# Reading an interface swap by swap: a nanobody against a DUF6508 domain protein

The target was a DUF6508 domain-containing protein from Corynebacterium; the stretch used here may be only one domain of it. The binder was a nanobody, a single antibody domain that makes contact mainly through three loops, CDR1, CDR2 and CDR3. Structures and binding outcomes alike were computed by a prediction model from its own view of the interface; nothing here was measured.

Target sequence: MMRDDLASLIDDLRQHAGPWEVPAARALTFLEEHGPGPADWPTWETGAELYATLTPERVSTLDQETTLLLLSGLAREEEHRQGSWVAMFESGRGTWLFERWLELAR

Starting nanobody: QVQLQESGGGLVMTGGSLRLSCAVSGRTSSLKAMAWFRQAPGKEREFVSGMNLRDGSTYSADSVKDRFTISRDKTKNTVYLQMNSLKPEDTAVYYCAATPAFLRRTIFLPEIYGYWGQGTQVTVSS

In silico complex, binder last:
């Protein structure tokens, strides 16, 4: 089930210590398989500003559409700026967003 | 879903050449990297050569970089491994792998590949 696989992914992200390349790749693969598909932001600037200012408190207020649009936009940003997806997990923001996705999928 | 099908393996004498093909079908537009791995009897699966599908950059293990070349035919959704100057130690099952996730310094890690072919045997005799 998608929810069970997402919960399992999040458990791995929470417990991970060390280099983030593999867990971040697994998360990206999950998003490609289960997410909304490629999203075209008319401009990414708003998404980038939201991302740069994220906190755990701010994440707890996001709705599902915004959470998935942000994840999709960050995945697309990786195509333009290699390394940004891994950095998202290194900063903890990737785990927060995937956790929010699970909360909202209830 | 993505499906991968290898072909081109076989028996060849030392010094010979083979070209392996990996035909890709299904949801191919999401793929960001493809690679060849090989596994000899009693050994772990090891990276051979890979390609960033976005910009065409290629990567090869040191043991094969002078002899093996990865390439792509975009119109056929097919990736190739040209193997020249084959040696008995190249004997293995060769696997094609693909992933929607190419992140920095991960192309040689089998753990990032979610799609695998069935493998094709290459045997190099003396």
């Amino acid at each position: 089930m998608m929810r069970d696989d997402l919960a399992s992914l999040i458990d791995d992200l929470r417990q991970h210590a060390g280099p983030w390349e593999v867990p971040a790749a697994r998360a990206l693969t999950f998003l490609e398989e289960h997410g909304p598909g490629p999203a075209d932001w008319p401009t990414w600037e708003t998404g980038a500003e939201l991302y740069a200012t994220l906190t755990p408190e701010r994440v707890s207020t996001l709705d599902q559409e915004t959470t998935l649009l942000l994840l999709s936009g960050l995945a697309r940003e990786e195509e333009h700026r290699q390394g940004s997806w891994v950095a998202m997990f290194e900063s903890g923001r990737g785990t927060w967003l995937f956790e929010r996705w699970l909360e909202l999928a209830r | 879903q993505v499906q991968l099908q290898e072909s081109g393996g076989g028996l060849v004498m030392t010094g010979g050449s083979l070209r392996l093909s990996c035909a890709v079908s299904g949801r191919t537009s999401s793929l960001k990297a493809m690679a060849w791995f090989r596994q000899a009897p009693g050994k772990e699966r090891e990276f051979v050569s890979g390609m960033n599908l976005r910009d065409g950059s290629t990567y090869s293990a040191d043991s094969v970089k002078d002899r093996f070349t990865i390439s792509r035919d975009k119109t056929k959704n097919t990736v190739y491994l040209q193997m020249n100057s084959l040696k008995p130690e190249d004997t293995a099952v060769y696997y094609c792998a693909a992933t929607p996730a190419f992140l920095r310094r991960t192309i040689f890690l089998p753990e990032i590949y979610g799609y695998w072919g069935q493998g094709t045997q290459v045997t190099v005799s003396s």

Residues are numbered sequentially along each chain, not by an antibody scheme.

The modelled site was largely helical and rich in acid. Target Glu21, Glu32, Glu33, Glu78 and Glu79 surrounded greasy ground formed by Val22, Ala25, Leu28 and Val86, with Pro19 and Gln82 in nearby loops.

The starting nanobody met the acids with CDR1: the Arg27 side chain hydrogen-bonded to the backbone of target Glu32, and Lys32 formed a salt bridge with target Glu79. In CDR2, Arg54 lay against Glu79 too. CDR3 covered the greasy ground. Its Leu103 reached target Ala25, Glu78, Trp85 and Val86, Ala101 sat on Ala25 and Leu28, and Tyr115 hydrogen-bonded to Glu33.

Each design below carried two swaps and was compared with the parent, the best design up to that point.

## 1. Arg104Ile and Ile112Val

Both swaps fell in CDR3. In the parent, Arg104 only grazed target Gln82, while Ile112 rested on target Ala25. Valine is a slightly smaller greasy residue; isoleucine removes arginine's charge.

Introducing Arg104Ile and Ile112Val was predicted to leave binding to the target intact, and the parent was kept. The new contacts could not be placed reliably. Arg104 had little contact to lose, and valine stays greasy, which may be why so little changed.

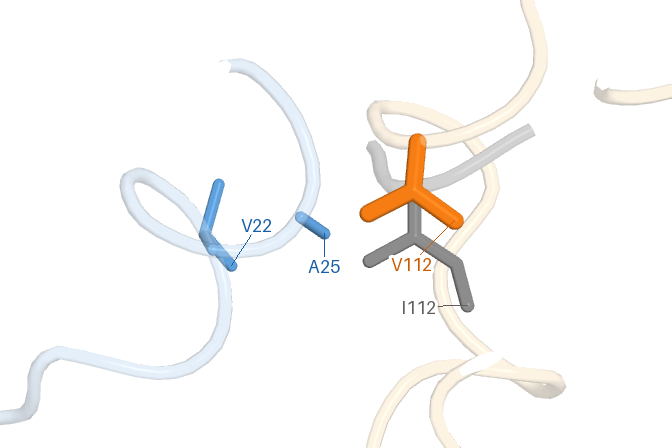
Ile112Val near target Val22 and Ala25, with the old side chain in gray, the new one in orange and the target's residues in blue. Here and below, any dashes link polar atoms that lie close in one sampled model; only those that persist from model to model count as bonds in the text.

## 2. Arg27Phe and Ile112Leu

In CDR1, Arg27 held the backbone of target Glu32 through a hydrogen bond. In CDR3, Ile112 again covered target Ala25. The first swap traded charge for an aromatic ring, the second one greasy shape for another.

With Arg27Phe and Ile112Leu made, binding to the target was likely, by prediction, to be poorer. The parent stayed. No trustworthy new contacts emerged, but phenylalanine's side chain cannot hydrogen-bond as arginine's did, a plausible part of the loss.

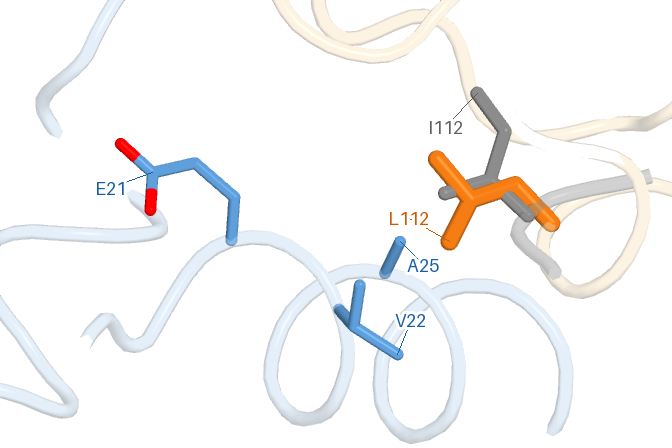
Ile112Leu beside target Glu21, Val22 and Ala25.

## 3. Thr99Phe and Ala101Pro

These CDR3 swaps put a large ring at 99 and a rigid proline at 101. Thr99 had only brushed target Thr29, whereas Ala101 sat against target Ala25 and Leu28.

Following Thr99Phe and Ala101Pro, the modelled complex with the target was less stable, so neither swap was carried forward. The model did not settle on a dependable arrangement. Proline's rigidity may have disturbed the loop, though the bulk of Phe99 could equally be to blame.

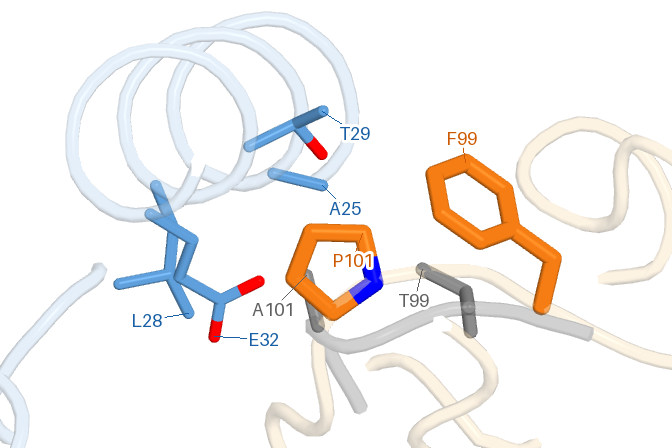
Ala101Pro and Thr99Phe near target Ala25, Leu28, Thr29 and Glu32.

## 4. Phe102Tyr and Leu103Gly

Phe102 had light contact with target Glu78 and Gln82. Its neighbour Leu103 was the broadest greasy contact in the parent, lying on target Ala25, Glu78, Trp85 and Val86. Tyrosine adds a hydroxyl to the ring; glycine leaves no side chain at all.

The predicted affinity of the Phe102Tyr, Leu103Gly variant, set against the parent, came out behind. The parent held its place. The replacement contacts were too uncertain to read, but losing the whole leucine side chain would be expected to cost packing.

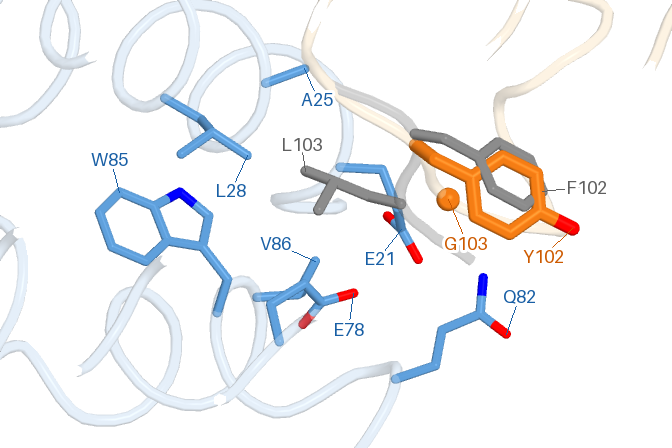
Leu103Gly and Phe102Tyr, the variant laid onto the earlier design's pose, with target Glu21, Ala25, Leu28, Glu78, Gln82, Trp85 and Val86.

## 5. Arg27Lys and Tyr115Phe

Both parent residues made polar contacts: Arg27 with the backbone of target Glu32, and Tyr115 in CDR3 with target Glu33. Lysine keeps the positive charge, while phenylalanine keeps the ring but drops the hydroxyl.

Regarding the target, the Arg27Lys, Tyr115Phe variant was predicted to be a worse binder than the parent, which therefore remained. The model gave no firm picture of the new side chains. The missing tyrosine hydroxyl is one likely cause, since phenylalanine cannot replace its hydrogen bond.

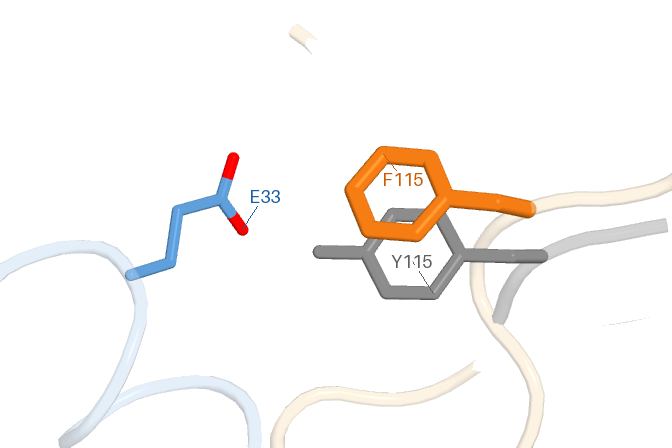
Tyr115Phe beside target Glu33.

## 6. Pro100Leu and Leu103Ser

Pro100 lay on target Thr29 and Glu32, and Leu103 still covered Ala25, Glu78, Trp85 and Val86. One swap added a flexible greasy side chain at 100; the other replaced a large greasy one at 103 with a small polar one.

When it came to Pro100Leu with Leu103Ser, predicted binding to the target got better, and both swaps entered the new parent. The binder shifted on the target. Leu100 now covered target Leu28 and Glu32, while Ser103 lightly touched Glu21. Ala101 lost Leu28 and Thr106 lost Glu21. Leucine meeting leucine may have helped, but the shift prevents a clean division of credit.

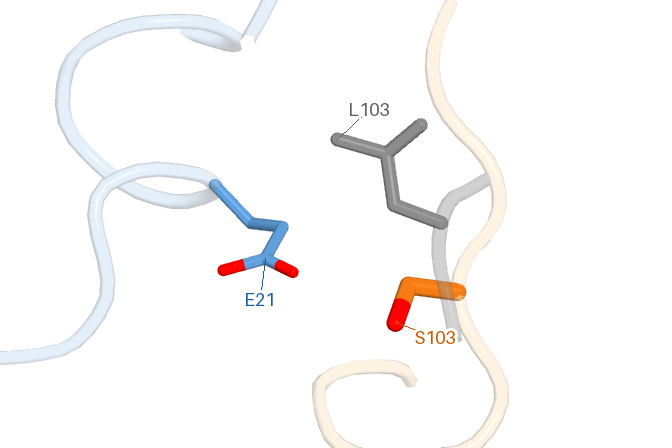
Leu103Ser near target Glu21, with the old binder laid onto the new pose.

## 7. Ser103Arg and Gly114Arg

In the new parent, Ser103 lightly touched target Glu21 and Gly114 just reached target Thr29. Each gave way to a long, positively charged arginine, on a surface with plenty of acid.

Introducing Ser103Arg and Gly114Arg was predicted to lower binding to the target by a wide margin. The parent was unchanged. The new contacts remained unresolved. Two bulky side chains in place of two small residues may have been hard to accommodate, whatever the attraction of opposite charges.

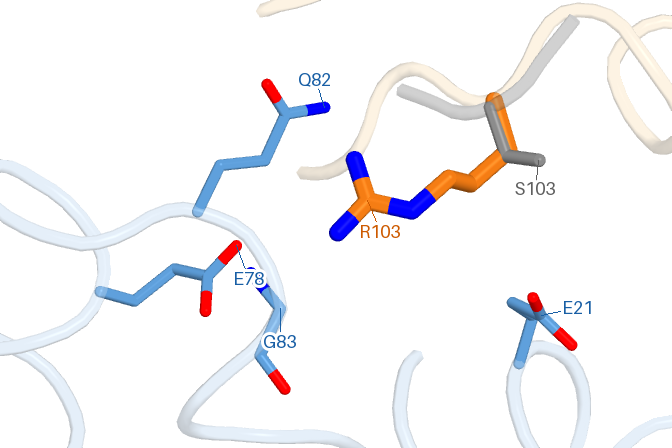
Ser103Arg, the variant laid onto the earlier design's pose, with target Glu21, Glu78, Gln82 and Gly83.

## 8. Ser103Asn and Ile112Leu

Asparagine is polar like serine but larger. At 112, where isoleucine now lay on target Val22 rather than Ala25, leucine offered a different greasy shape. Ser103 still had only its slight contact with target Glu21.

If Ser103Asn and Ile112Leu were made, binding to the target was likely to be much poorer, according to the prediction. Neither was kept. The model left the contacts open, so the cause is uncertain; the extra size at 103 or the changed shape at 112 could have mattered.

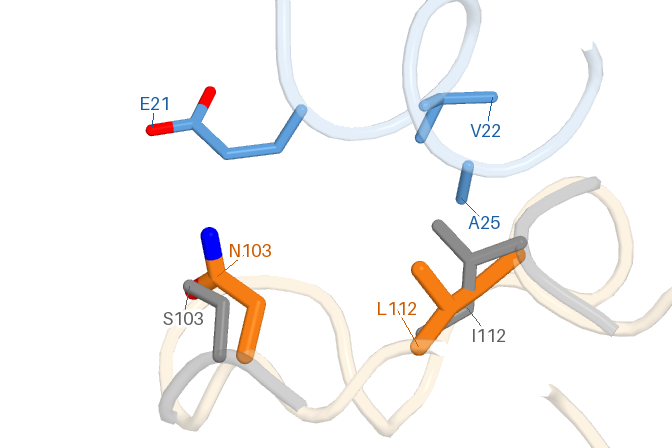
Ile112Leu and Ser103Asn near target Glu21, Val22 and Ala25.

## 9. Arg27Tyr and Arg54Ser

The parent's Arg27 now formed a salt bridge with target Glu32, and Arg54 in CDR2 came close to target Glu79. Both swaps removed a positive charge, leaving a ring at 27 and a short polar side chain at 54.

Following Arg27Tyr and Arg54Ser, the modelled complex with the target was far less stable, and the parent stood. No clear new contacts could be assigned. Losing two positive charges beside target acids is a reasonable explanation.

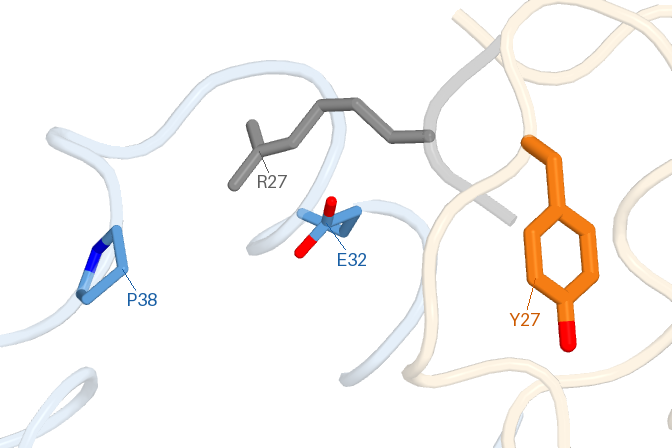
Arg27Tyr, the variant laid onto the earlier design's pose, with target Glu32 and Pro38.

## 10. Arg105His and Ile112Val

Arg105 in CDR3 made slight contact with target Pro19 and Glu21, while Ile112 sat on target Val22. Histidine is shorter than arginine and less reliably charged; valine trims the isoleucine.

The predicted affinity of the Arg105His, Ile112Val variant, set against the parent, came out far behind. Both swaps were dropped. Their contacts could not be read with confidence. Weaker charge near Glu21 may have contributed; Ile112Val had also appeared in design 1, in a different parent, without a predicted loss.

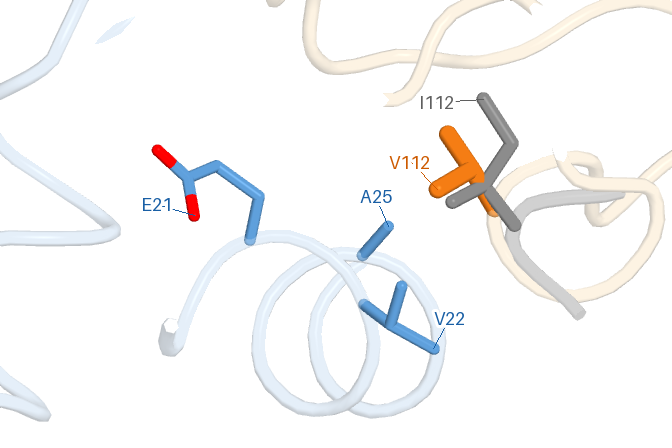
Ile112Val beside target Glu21, Val22 and Ala25.

## 11. Thr99Ser and Ala101Leu

Thr99 had no lasting target contact, and Ala101 covered only target Ala25. Serine made 99 slightly smaller, whereas leucine gave 101 a much longer greasy side chain.

Regarding the target, the Thr99Ser, Ala101Leu variant was predicted to be a far better binder than the parent, and it became the new one. Leu101 spread over target Glu21, Ala25, Leu28, Glu78 and Val86, while Ser99 just touched Ala25. Ser103 gained a hydrogen bond to Glu21, and Thr106 packed there again. The larger greasy surface of Leu101 is the likeliest reason, though the swaps were not separated.

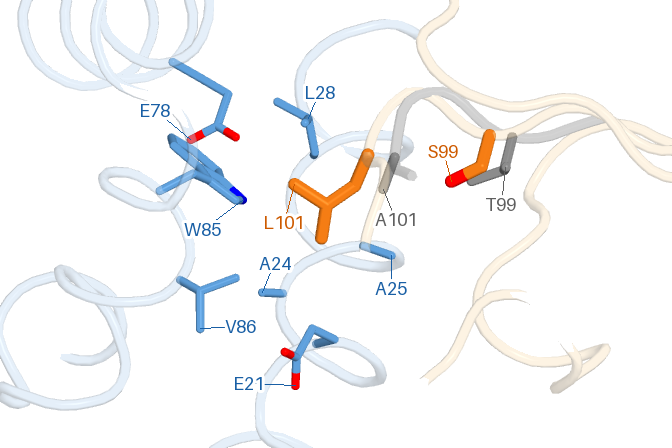
Ala101Leu and Thr99Ser with target Glu21, Ala24, Ala25, Leu28, Glu78, Trp85 and Val86.

## 12. Arg54Ser and Glu111Asp

Arg54 now hydrogen-bonded to target Gln82, and Glu111 in CDR3 lay against target Val22. Serine is short and uncharged; aspartate keeps glutamate's charge on a shorter side chain.

When it came to Arg54Ser with Glu111Asp, predicted binding to the target stayed where it was, and so did the parent. Ser54 lost steady contact, but Asp111 kept Val22. Leu101 exchanged Glu21 and Val86 for Ala24 and Trp85. These gains and losses may have roughly balanced.

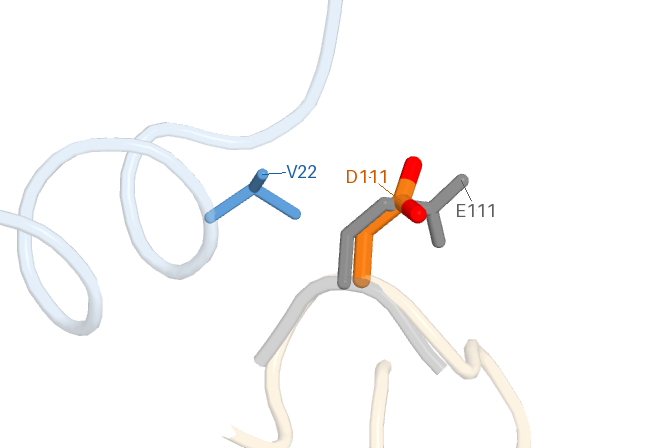
Glu111Asp near target Val22.

## 13. Ser103Pro and Gly114Ala

The parent's Ser103 packed on target Glu21 and hydrogen-bonded to it. Gly114 sat close to target Thr29. Proline is rigid and lacks serine's hydroxyl; alanine adds a single methyl group.

Introducing Ser103Pro and Gly114Ala was predicted to lower binding to the target severely, so the parent was retained. Pro103 had no steady contact. Ala114 did pack on Thr29, but Arg105 lost a salt bridge with Glu21 and Tyr115 its hydrogen bond to Glu33. Losing polar contacts with both acids probably outweighed the small gains.

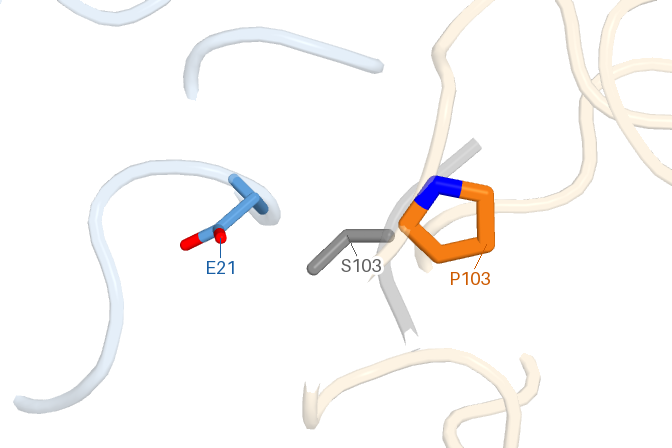
Ser103Pro beside target Glu21.

## 14. Ser30Asn and Lys32Asn

These swaps were both in CDR1. Ser30 barely reached target Glu32, and Lys32 formed its salt bridge with target Glu79. Asparagine offers hydrogen bonding at both positions, but no charge.

With Ser30Asn and Lys32Asn made, predicted binding to the target was likely to be comparable, and the parent was not replaced. Asn30 hydrogen-bonded to Glu32 and Asn32 to Gln82. Arg27 picked up a salt bridge with Glu79, which may have compensated for the one Lys32 lost.

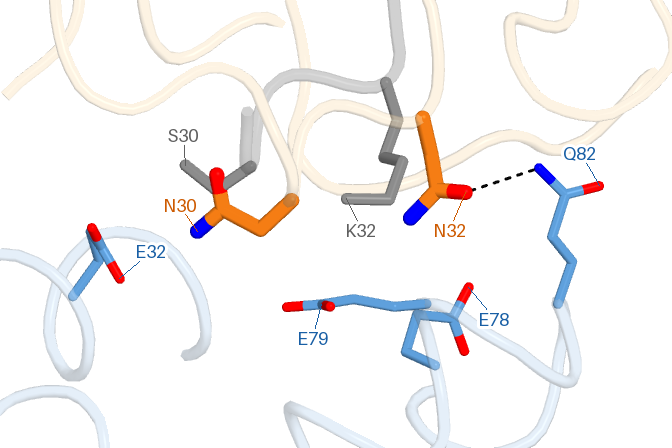
Lys32Asn and Ser30Asn near target Glu32, Glu78, Glu79 and Gln82.

## 15. Lys32Arg and Leu101Phe

Lys32 bridged to target Glu79, and Leu101 covered target Glu21, Ala25, Leu28, Glu78 and Val86. Arginine preserved the charge at 32, while phenylalanine put a flat ring in place of leucine's branched chain.

Following Lys32Arg and Leu101Phe, the modelled complex with the target was far less stable. The parent survived. Arg32 kept the salt bridge, but Phe101 touched only Glu21 and Val86. The ring's different shape probably suited the greasy patch less well.

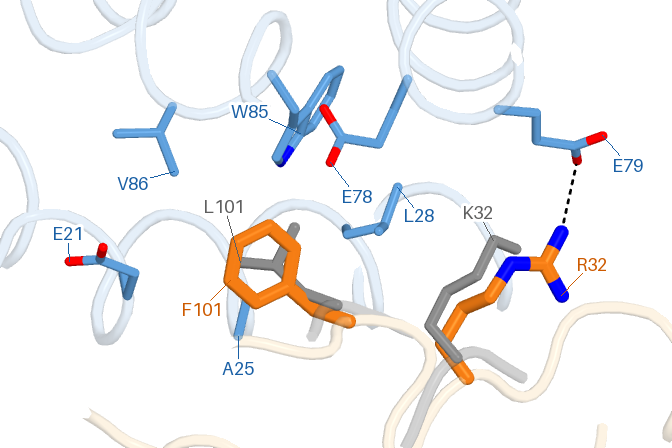
Leu101Phe and Lys32Arg with target Glu21, Ala25, Leu28, Glu78, Glu79, Trp85 and Val86.

## 16. Leu100Pro and Leu101Ala

This design returned two positions to their starting residues. Leu100 had covered target Leu28 and Glu32, and Leu101 its wide patch around target Ala25.

The predicted affinity of the Leu100Pro, Leu101Ala variant, set against the parent, came out far behind, and both leucines were kept. Pro100 touched Leu28 and Thr29, but Ala101 retained only Ala25, and Ser103 lost its hydrogen bond to Glu21. Less greasy surface is the probable reason, with the two positions' shares unknown.

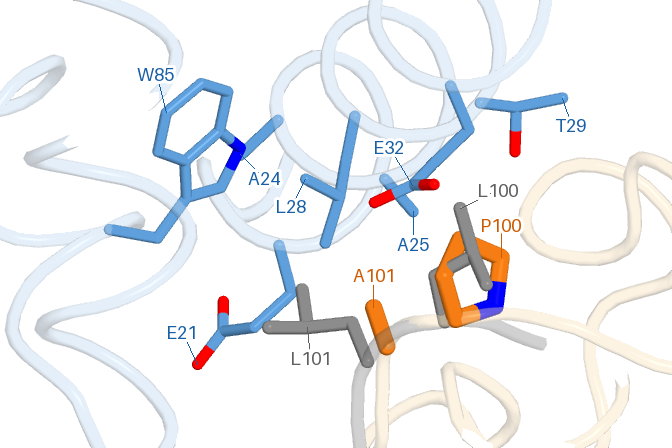
Leu101Ala and Leu100Pro near target Glu21, Ala24, Ala25, Leu28, Thr29, Glu32 and Trp85.

## 17. Ser30Arg and Thr106Val

Ser30 in CDR1 only skimmed target Glu32, and Thr106 in CDR3 packed on target Pro19 and Glu21. Arginine brought length and positive charge; valine exchanged threonine's hydroxyl for a methyl group.

Regarding the target, the Ser30Arg, Thr106Val variant was predicted to be a better binder than the parent, and it took over that role. Arg30 formed a salt bridge with Glu32, Val106 kept both of its contacts, and Leu100 added Thr29. The new charge pairing is a likely contributor, but Val106 may have helped as well.

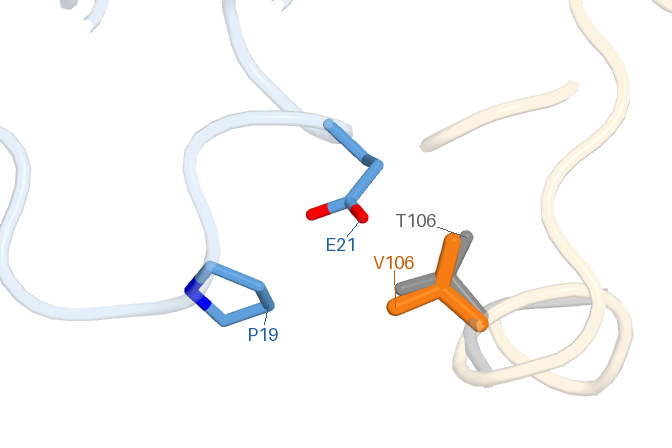
Thr106Val beside target Pro19 and Glu21.

## 18. Ser103Arg and Tyr115His

Ser103 held target Glu21 by packing and a hydrogen bond. Tyr115 packed on target Thr29 and Glu33 and hydrogen-bonded to Glu33. Here arginine was paired with histidine, a smaller ring.

When it came to Ser103Arg with Tyr115His, predicted binding to the target got much worse, and the parent was kept. Arg103 did form a salt bridge with Glu21, but His115 barely met Thr29, and Lys32 lost its bridge to Glu79. The new charge pair apparently did not make up for the contacts lost.

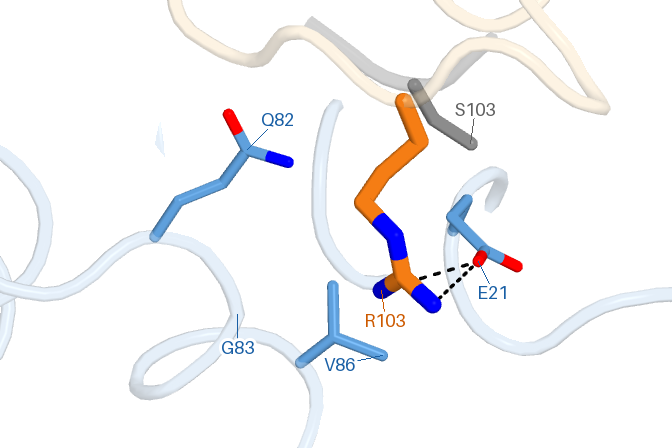
Ser103Arg near target Glu21, Gln82, Gly83 and Val86.

## The best design and its lessons

Design 17 finished as the overall best, predicted to bind far better than the starting nanobody. Whether it truly binds is unknown.

Final nanobody: QVQLQESGGGLVMTGGSLRLSCAVSGRTSRLKAMAWFRQAPGKEREFVSGMNLRDGSTYSADSVKDRFTISRDKTKNTVYLQMNSLKPEDTAVYYCAASLLFSRRVIFLPEIYGYWGQGTQVTVSS

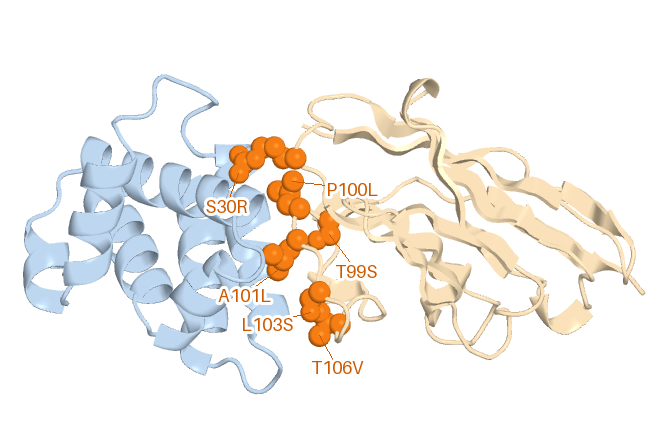
The whole final complex, with the target in pale blue, the binder in pale orange and the side chains that differ from the start as orange spheres.

The predictions favor a greasy CDR3 centre framed by polar and charged contacts. Binder positions 100 and 101 carry the centre, and leucine is favored at both, facing target Leu28 and Ala25. At 101, alanine, proline and phenylalanine all appeared in weaker designs, though always beside another swap.

Position 103 favors small, polar serine against target Glu21. Glycine, asparagine, proline and arginine all sat in designs that fell behind; even a salt bridge did not rescue arginine. Position 115 favors tyrosine, which offers both a ring and a hydroxyl to target Thr29 and Glu33.

Around the rim, positive charge suits the target's acids: arginine at 30 for Glu32, lysine at 32 for Glu79 and arginine at 105 for Glu21. This is a preference, not a rule, since asparagine at 30 and 32 together held even. Arginine at 27 is worth keeping, as all its replacements came in weaker designs, but 54 looks more tolerant. Valine at 106 and isoleucine at 112 are sensible greasy choices beside Pro19 and Val22, with the evidence at 112 mixed.

The predictions advise against trimming the leucines, adding bulk at 103 or 114, and trusting a new charge pair to repay lost contacts. Because swaps came in pairs, single swaps would be the natural next test.